# Mutating a minibinder against a deazaflavin-dependent nitroreductase

The target is a deazaflavin-dependent nitroreductase from Actinomycetes.

Target sequence: MTTEQRNALNQQVIDQFREQGGTGPIGEMMHADRMVLLTHTGARTGTRRTTPMGFWRLDGDRVCVVASNMGAVHAPDWYHNVVAHPEVTVELGAERYAATAVPVTGAERDRLWAELLTAAPFFADHEKQAGRTIPLVELRRRP

Starting binder: QELSREELIREIKQKFKKLYKGVDSETLRAFLEEVEERLKKMSTSQLRSLYEALRHGYIVDINFSN

All structures and binding outcomes described here are computed rather than measured.

## Phe16 to Ile, Tyr20 to Phe, Leu50 to Ile and Val60 to Ile

These binder mutations weaken predicted binding relative to the starting design, which remains the template, the best design so far. The original side chains all make nonpolar contacts with the target: Phe16 with Met29, Tyr20 with Leu9 and Val13, Leu50 with Met70, and Val60 with Met35 and Met53. The variant cannot be placed reliably, so its contacts offer no explanation.

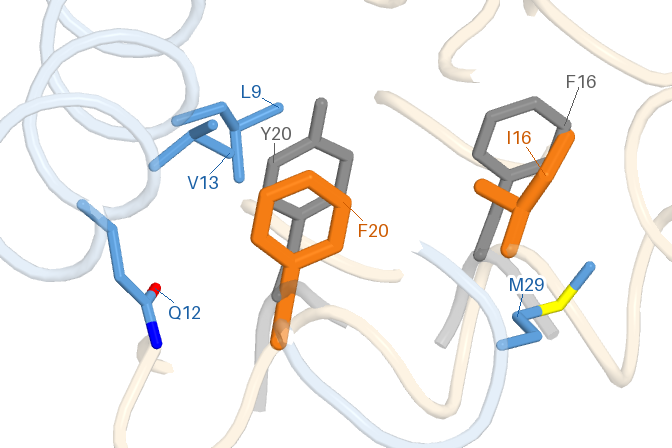
Tyr20 to Phe and Phe16 to Ile, with old side chains gray, new ones orange, and target Leu9, Gln12, Val13 and Met29 blue. In every panel, a dashed line is a polar contact in that particular model; a bond that most other predictions lack is treated as absent in the text.

## Val23 to Thr, Glu26 to Ile and Leu50 to Asp

This variant ranks about level with the template and is not kept. Binder Thr23 retains valine's contact with target Leu9 and hydrogen-bonds to Gln12, while position 26 still only grazes target Gln5. In helix 3, Asp50 trades packing on target Met70 for a hydrogen bond to His126, and the two may roughly balance.

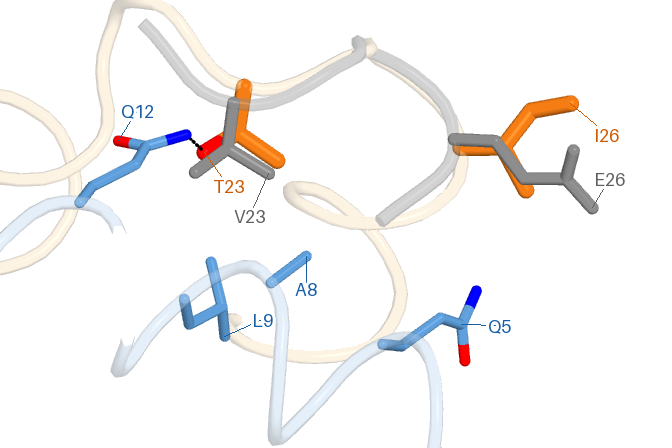
Val23 to Thr and Glu26 to Ile, with target Gln5, Ala8, Leu9 and Gln12.

## Lys15 to Tyr, Gly22 to Thr, Ala53 to Ile and Gly57 to Leu

Predicted binding is far weaker, and the template stands. Originally, binder Lys15 rests on target Met29 and Ala53 on target Phe122. The loop glycines lightly touch the target, Gly22 at Gln12 and Gly57 at Met29 to His31 and Arg34. Added bulk could crowd these sites, but no dependable model of the complex emerges to confirm it.

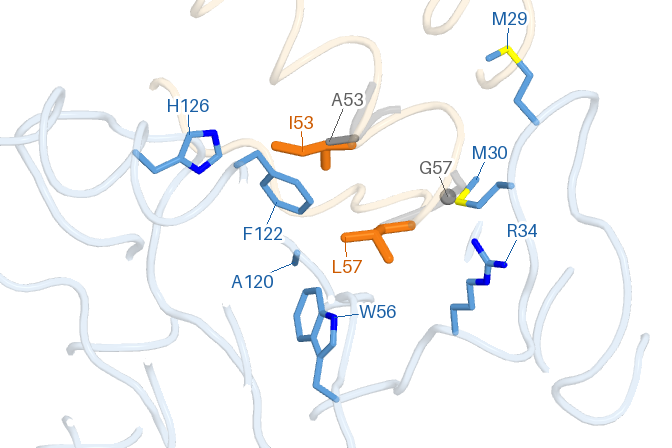
Gly57 to Leu and Ala53 to Ile, with target residues including Met29, Arg34 and Phe122.

## Tyr20 to Phe and Gly22 to His

The ranking is essentially unchanged, as is the template. In binder helix 1, Phe20 keeps tyrosine's contact with target Leu9 and exchanges Val13 for Gln12. Binder His22 adds a backbone hydrogen bond to that glutamine. The tyrosine hydroxyl appears dispensable in this pairing.

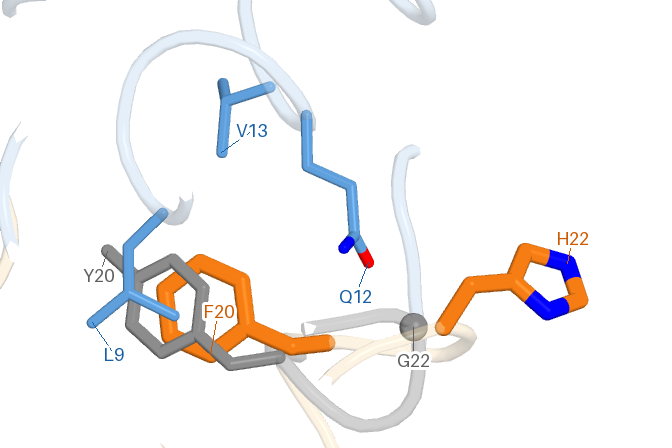
Tyr20 to Phe and Gly22 to His, with target Leu9, Gln12 and Val13.

## Val23 to His and Ile62 to Gln

The result is a poorer predicted binder and is set aside. Binder His23 still meets target Leu9, adds Ala8 and hydrogen-bonds to Gln12, but loses valine's packing there. Binder Gln62 brushes target Asn10, Arg49 and Thr51, where isoleucine had no consistent partner. These small shifts do not clearly account for the decline.

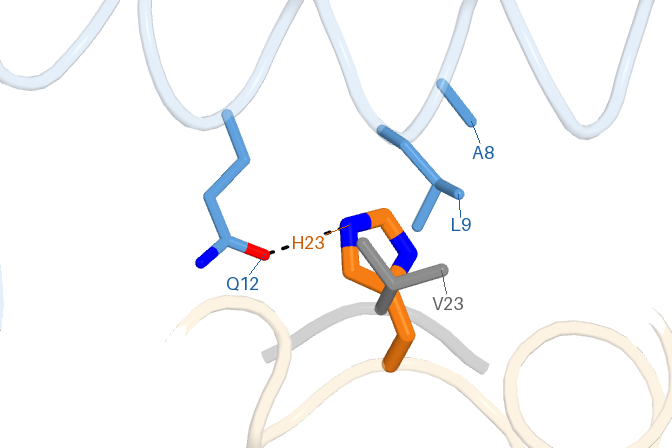
Val23 to His, with target Ala8, Leu9 and Gln12.

## Ala53 to Glu and Asn63 to Asp

Predicted binding is stronger, and this variant becomes the template. In helix 3, Glu53 preserves alanine's contact with target Phe122 and adds a hydrogen bond to His126. Glutamate plausibly suits this site because its methylenes can lie against a ring while its carboxylate reaches a polar partner. Binder Asp63 extends asparagine's glancing contact with target Arg6 to Asn69, Pro76 and Asp77. Either mutation could be responsible.

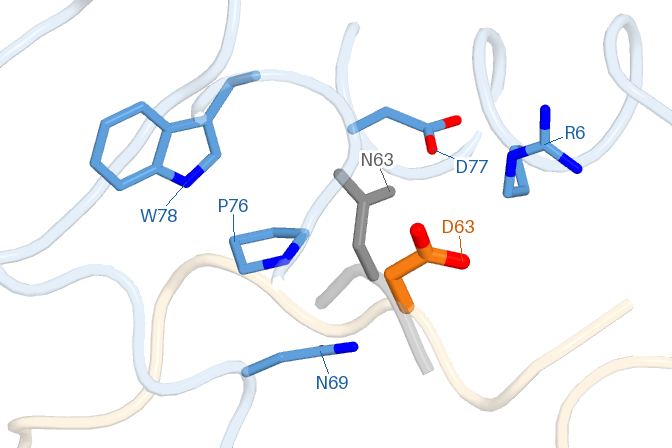
Asn63 to Asp, with target Arg6, Asn69, Pro76, Asp77 and Trp78.

## Gln46 to Asn, Leu54 to Ile and Ile62 to Val

Together these mutations rank better and are carried forward. Binder Asn46 only skims target Gln129, against which the longer glutamine packed. Position 54 stays on target Met29 and position 62 on Met70, both still pairing aliphatic side chains with methionine. The contacts reveal no obvious source for the gain.

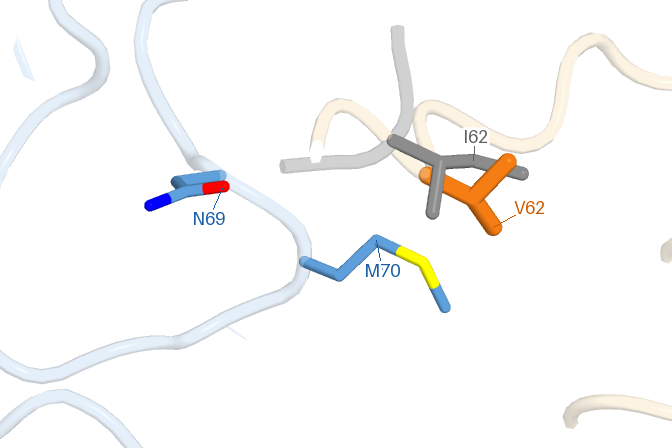
Ile62 to Val, with target Asn69 and Met70.

## Gly22 to Asp, Glu26 to Ser, Thr27 to Leu and Phe64 to Trp

This combination ranks worse and is dropped. Binder Asp22 gains a backbone hydrogen bond to target Gln12, Ser26 loses a faint contact with target Gln5, and Leu27 keeps threonine's partners, target Gln5 and Leu9. Binder Trp64 settles on target Met70, giving up a backbone hydrogen bond to Arg6. Lost packing of binder Leu19 on target Ile26, and of binder Val23 on target Gln12, may contribute.

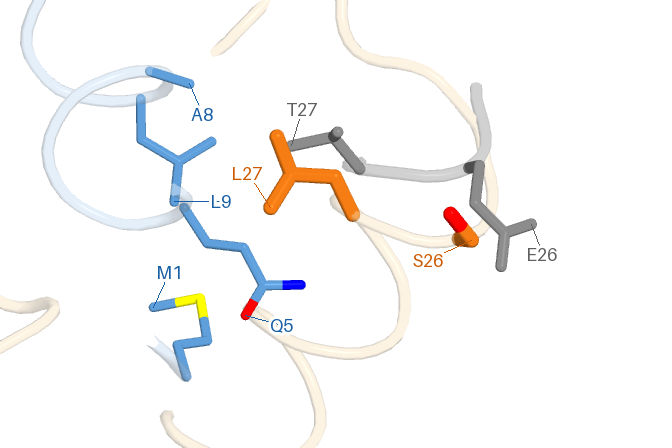
Thr27 to Leu and Glu26 to Ser, with target Met1, Gln5, Ala8 and Leu9.

## Phe16 to Tyr, Leu19 to Ile and Asp61 to Lys

The variant is a much poorer predicted binder, so the template is retained. Binder Tyr16 stays on target Met29. Binder Ile19 keeps target Met29 and Met30 and gains a backbone hydrogen bond to Gln12, but loses Val13 and Ile26, perhaps because it branches nearer the backbone than leucine. Binder Lys61 packs on target Asn69 and Met70, reversing the charge where aspartate made only light contact.

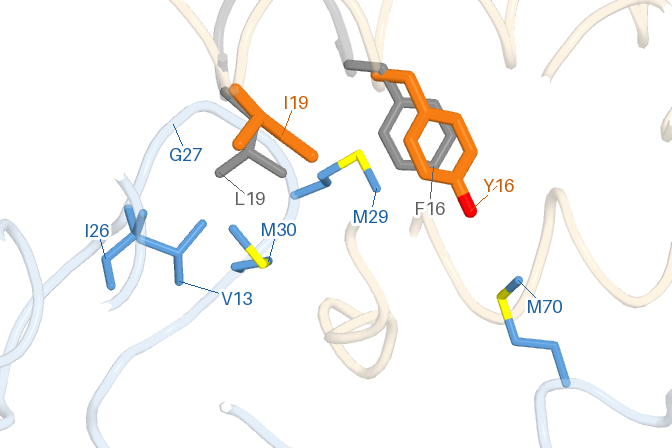
Leu19 to Ile and Phe16 to Tyr, with target residues including Val13, Ile26, Met29 and Met30.

## Gly22 to Tyr, Glu53 to Val, Gly57 to Asp and Val60 to Phe

Predicted binding weakens sharply, and the mutations are discarded. Binder Tyr22 engages target Gln12 more closely, Val53 remains on target Phe122, and Phe60 spreads from target Met70 onto Met29 and Phe122. Binder Asp57 rests against target His31 but lacks glycine's backbone hydrogen bond to Arg34. The extra packing may not compensate for a disturbed loop.

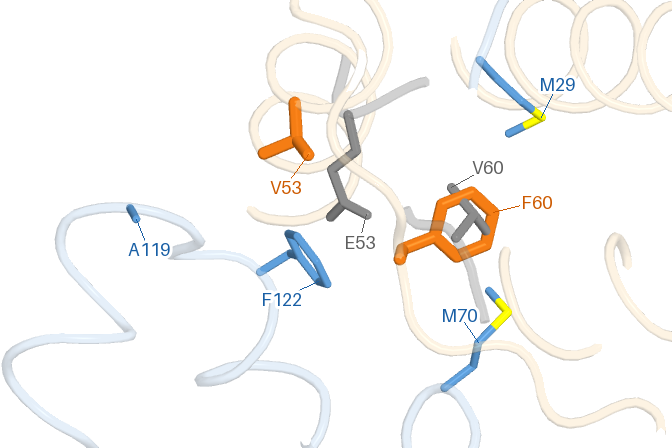
Val60 to Phe and Glu53 to Val, with target Met29, Met70, Ala119 and Phe122.

## Ala30 to Ile, Ser45 to Arg, Leu50 to Ile and Val60 to Pro

This set ranks far better and supplies the new template. In helix 3, Arg45 forms a salt bridge with target Asp125 where serine had no steady partner, and Ile50 packs on target Met70 and His126, whereas leucine only grazed Met70. Binder Ile30 stays on target Met1. Binder Pro60 adds target Met30 to Met70 and may stiffen its loop.

Elsewhere, binder Phe16 moves from target Met29 to Met70, joined there by binder Met42, while binder Glu34 loses a salt bridge to target Arg6. Charge pairing and fuller burial of Met70 are plausible causes, although no mutation is isolated.

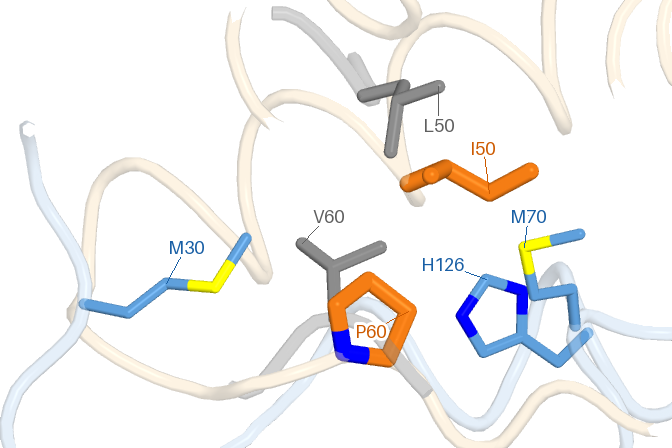
Val60 to Pro and Leu50 to Ile, with target Met30, Met70 and His126.

## Phe16 to Ile, Glu26 to Met and Glu34 to Arg

Predicted binding is weaker, leaving the template in place. Binder Ile16 loses the ring's contact with target Met70, and Met26 no longer brushes target Gln5. In helix 2, Arg34 still lies against target Met1 but lacks glutamate's hydrogen bond to its backbone. A backbone bond between binder Asp61 and target Asn69 also disappears, so several losses may add up.

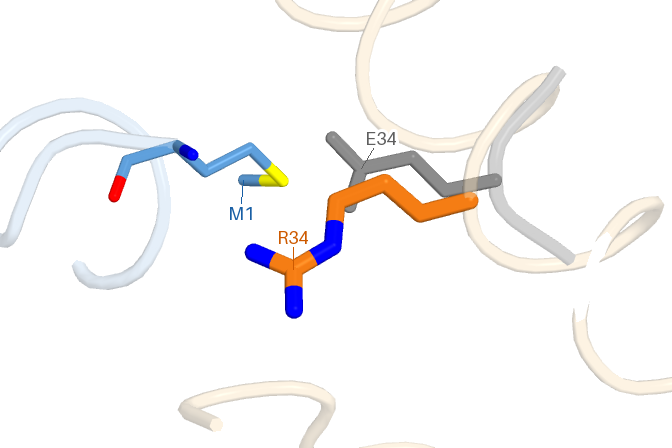
Glu34 to Arg, with target Met1.

## Gly57 to Glu, Pro60 to Leu and Ser65 to Trp

The variant ranks much worse and is not adopted. Binder Glu57 packs against target His31 in place of glycine's backbone-to-backbone hydrogen bond, and Leu60 holds target Met70 but loses Met30. Binder Trp65 exchanges a hydrogen bond to target Asp77 for contact with Met70. Larger side chains seem a poor substitute for this loop's specific bonds.

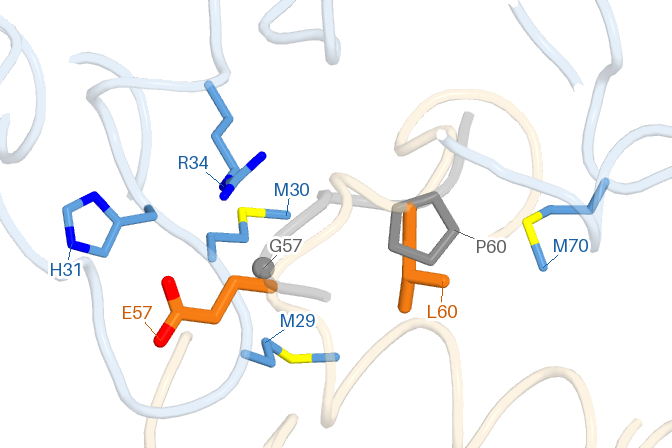
Gly57 to Glu and Pro60 to Leu, with target residues including Met30, His31 and Met70.

## Leu39 to Glu, Lys41 to Leu and Ile50 to Asp

A far poorer predicted binder results, and the template is kept. Binder positions 39 and 41 lose slight contacts with target Met70 and Gln129. Binder Asp50 hydrogen-bonds to target His126 but abandons Met70, as do binder Phe16 and Met42. Aspartate was tolerated here in an earlier variant, so its cost may depend on the packing around Met70, or the helix 2 mutations may be responsible.

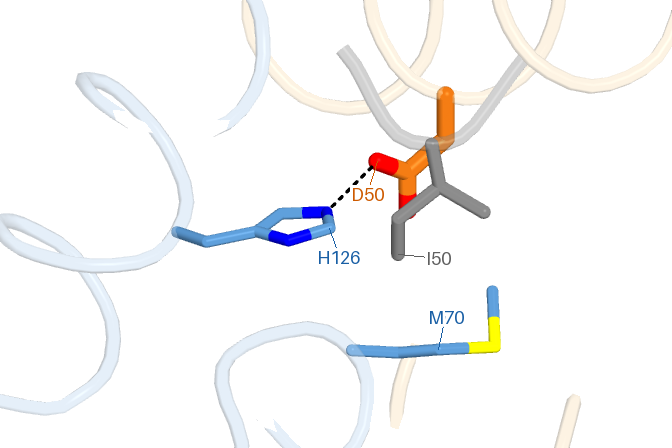
Ile50 to Asp, with target Met70 and His126.

## Gly57 to His and Asp63 to Asn

Predicted binding is much weaker, and neither mutation is retained. Binder His57 lies against target His31 without glycine's backbone bond. Binder Asn63 removes a like-charge pairing with target Asp77, yet loses the hydrogen bonds to Asn69 and Asp77 and keeps only faint contacts. Both mutations sacrifice hydrogen bonds, which may outweigh any relief from repulsion.

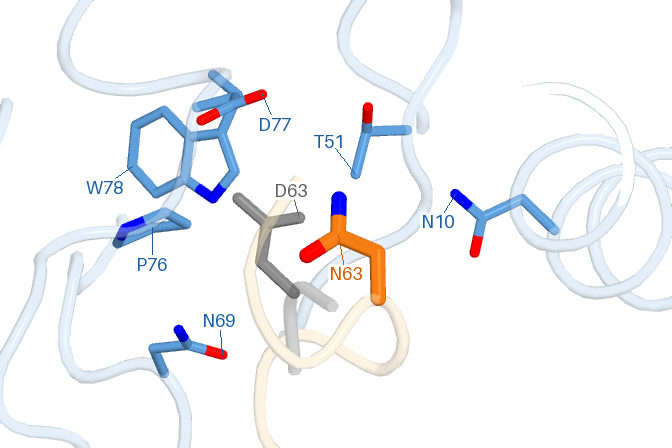
Asp63 to Asn, with target residues including Asn69, Pro76 and Asp77.

## Thr27 to Val, Asn46 to His, Ile54 to Val and Ser65 to Trp

These mutations rank far worse than the template, which stays. By this stage binder Asn46 hydrogen-bonds to target His126 and the Met70 backbone, and histidine preserves only the latter bond. Binder Val27 loses target Leu9, the shorter Val54 loses target Met30 and hardly reaches Met29, and Trp65 forfeits the bond to target Asp77. The damage appears widely distributed.

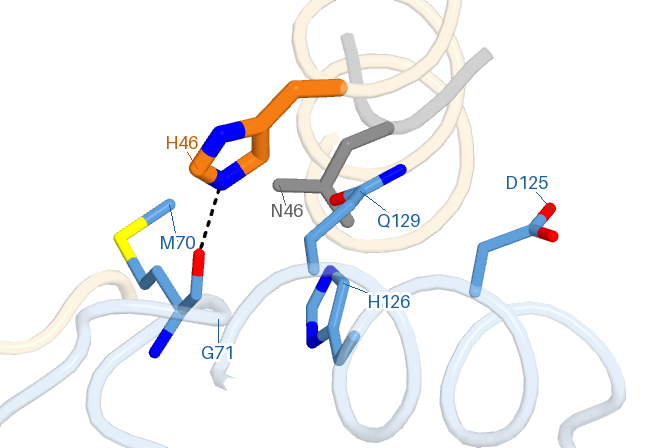
Asn46 to His, with target residues including Met70, His126 and Gln129.

## Met42 to Trp, Ser49 to Asn and Glu53 to Asp

Predicted binding is far weaker, and the variant is rejected. Binder Trp42 adds target His126 to methionine's partners, Met70 and Gln129. However, binder Asn49 and Asp53 both disengage, losing contact with target Phe122 and their respective hydrogen bonds to Asp125 and His126. Aspartate may be too short, or the tryptophan may displace helix 3.

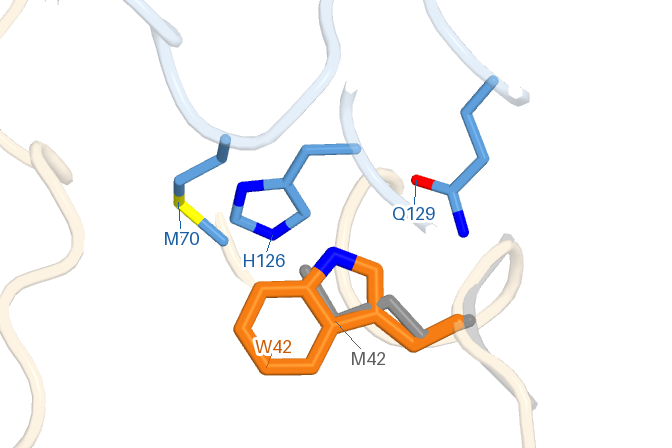
Met42 to Trp, with the old binder laid onto the new pose and target Met70, His126 and Gln129.

## What the target favors

The best design is the template formed by Ala30 to Ile, Ser45 to Arg, Leu50 to Ile and Val60 to Pro, which also inherits Asn46, Glu53, Ile54, Val62 and Asp63. It ranks far better than the start, with a confidently predicted interface.

Final binder: QELSREELIREIKQKFKKLYKGVDSETLRIFLEEVEERLKKMSTRNLRSIYEEIRHGYIPDVDFSN

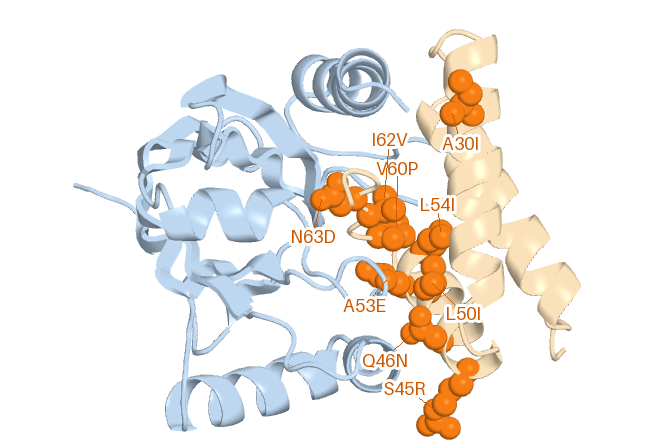
The final complex, with the target pale blue, the binder pale orange and side chains that differ from the start as orange spheres.

Because mutations come in groups, preferences at single positions are inferences. The predictions favor nonpolar cover for the target's methionines: binder Phe16, Met42, Ile50, Pro60 and Val62 around Met70, and Leu19, Ile54 and Ile59 against Met30. Binder Tyr20, Val23, Thr27 and Phe31 similarly cover target Leu9.

Along the target helix bearing Asp125 and His126, they favor polar side chains of suitable reach: positive Arg45 and small Ser49 for the aspartate, Asn46 and Glu53 for the histidine. The binder's terminal loop is best served by Gly57 against the backbone of target His31, with Asp61, Asp63 and Ser65 hydrogen-bonding around target Asn69 and Asp77.

The predictions argue against replacing binder Gly57, as every variant doing so ranks far worse. They also disfavor shortening Glu53, trading the Phe16 ring for isoleucine, and exchanging the terminal loop's hydrogen bonds for bulk.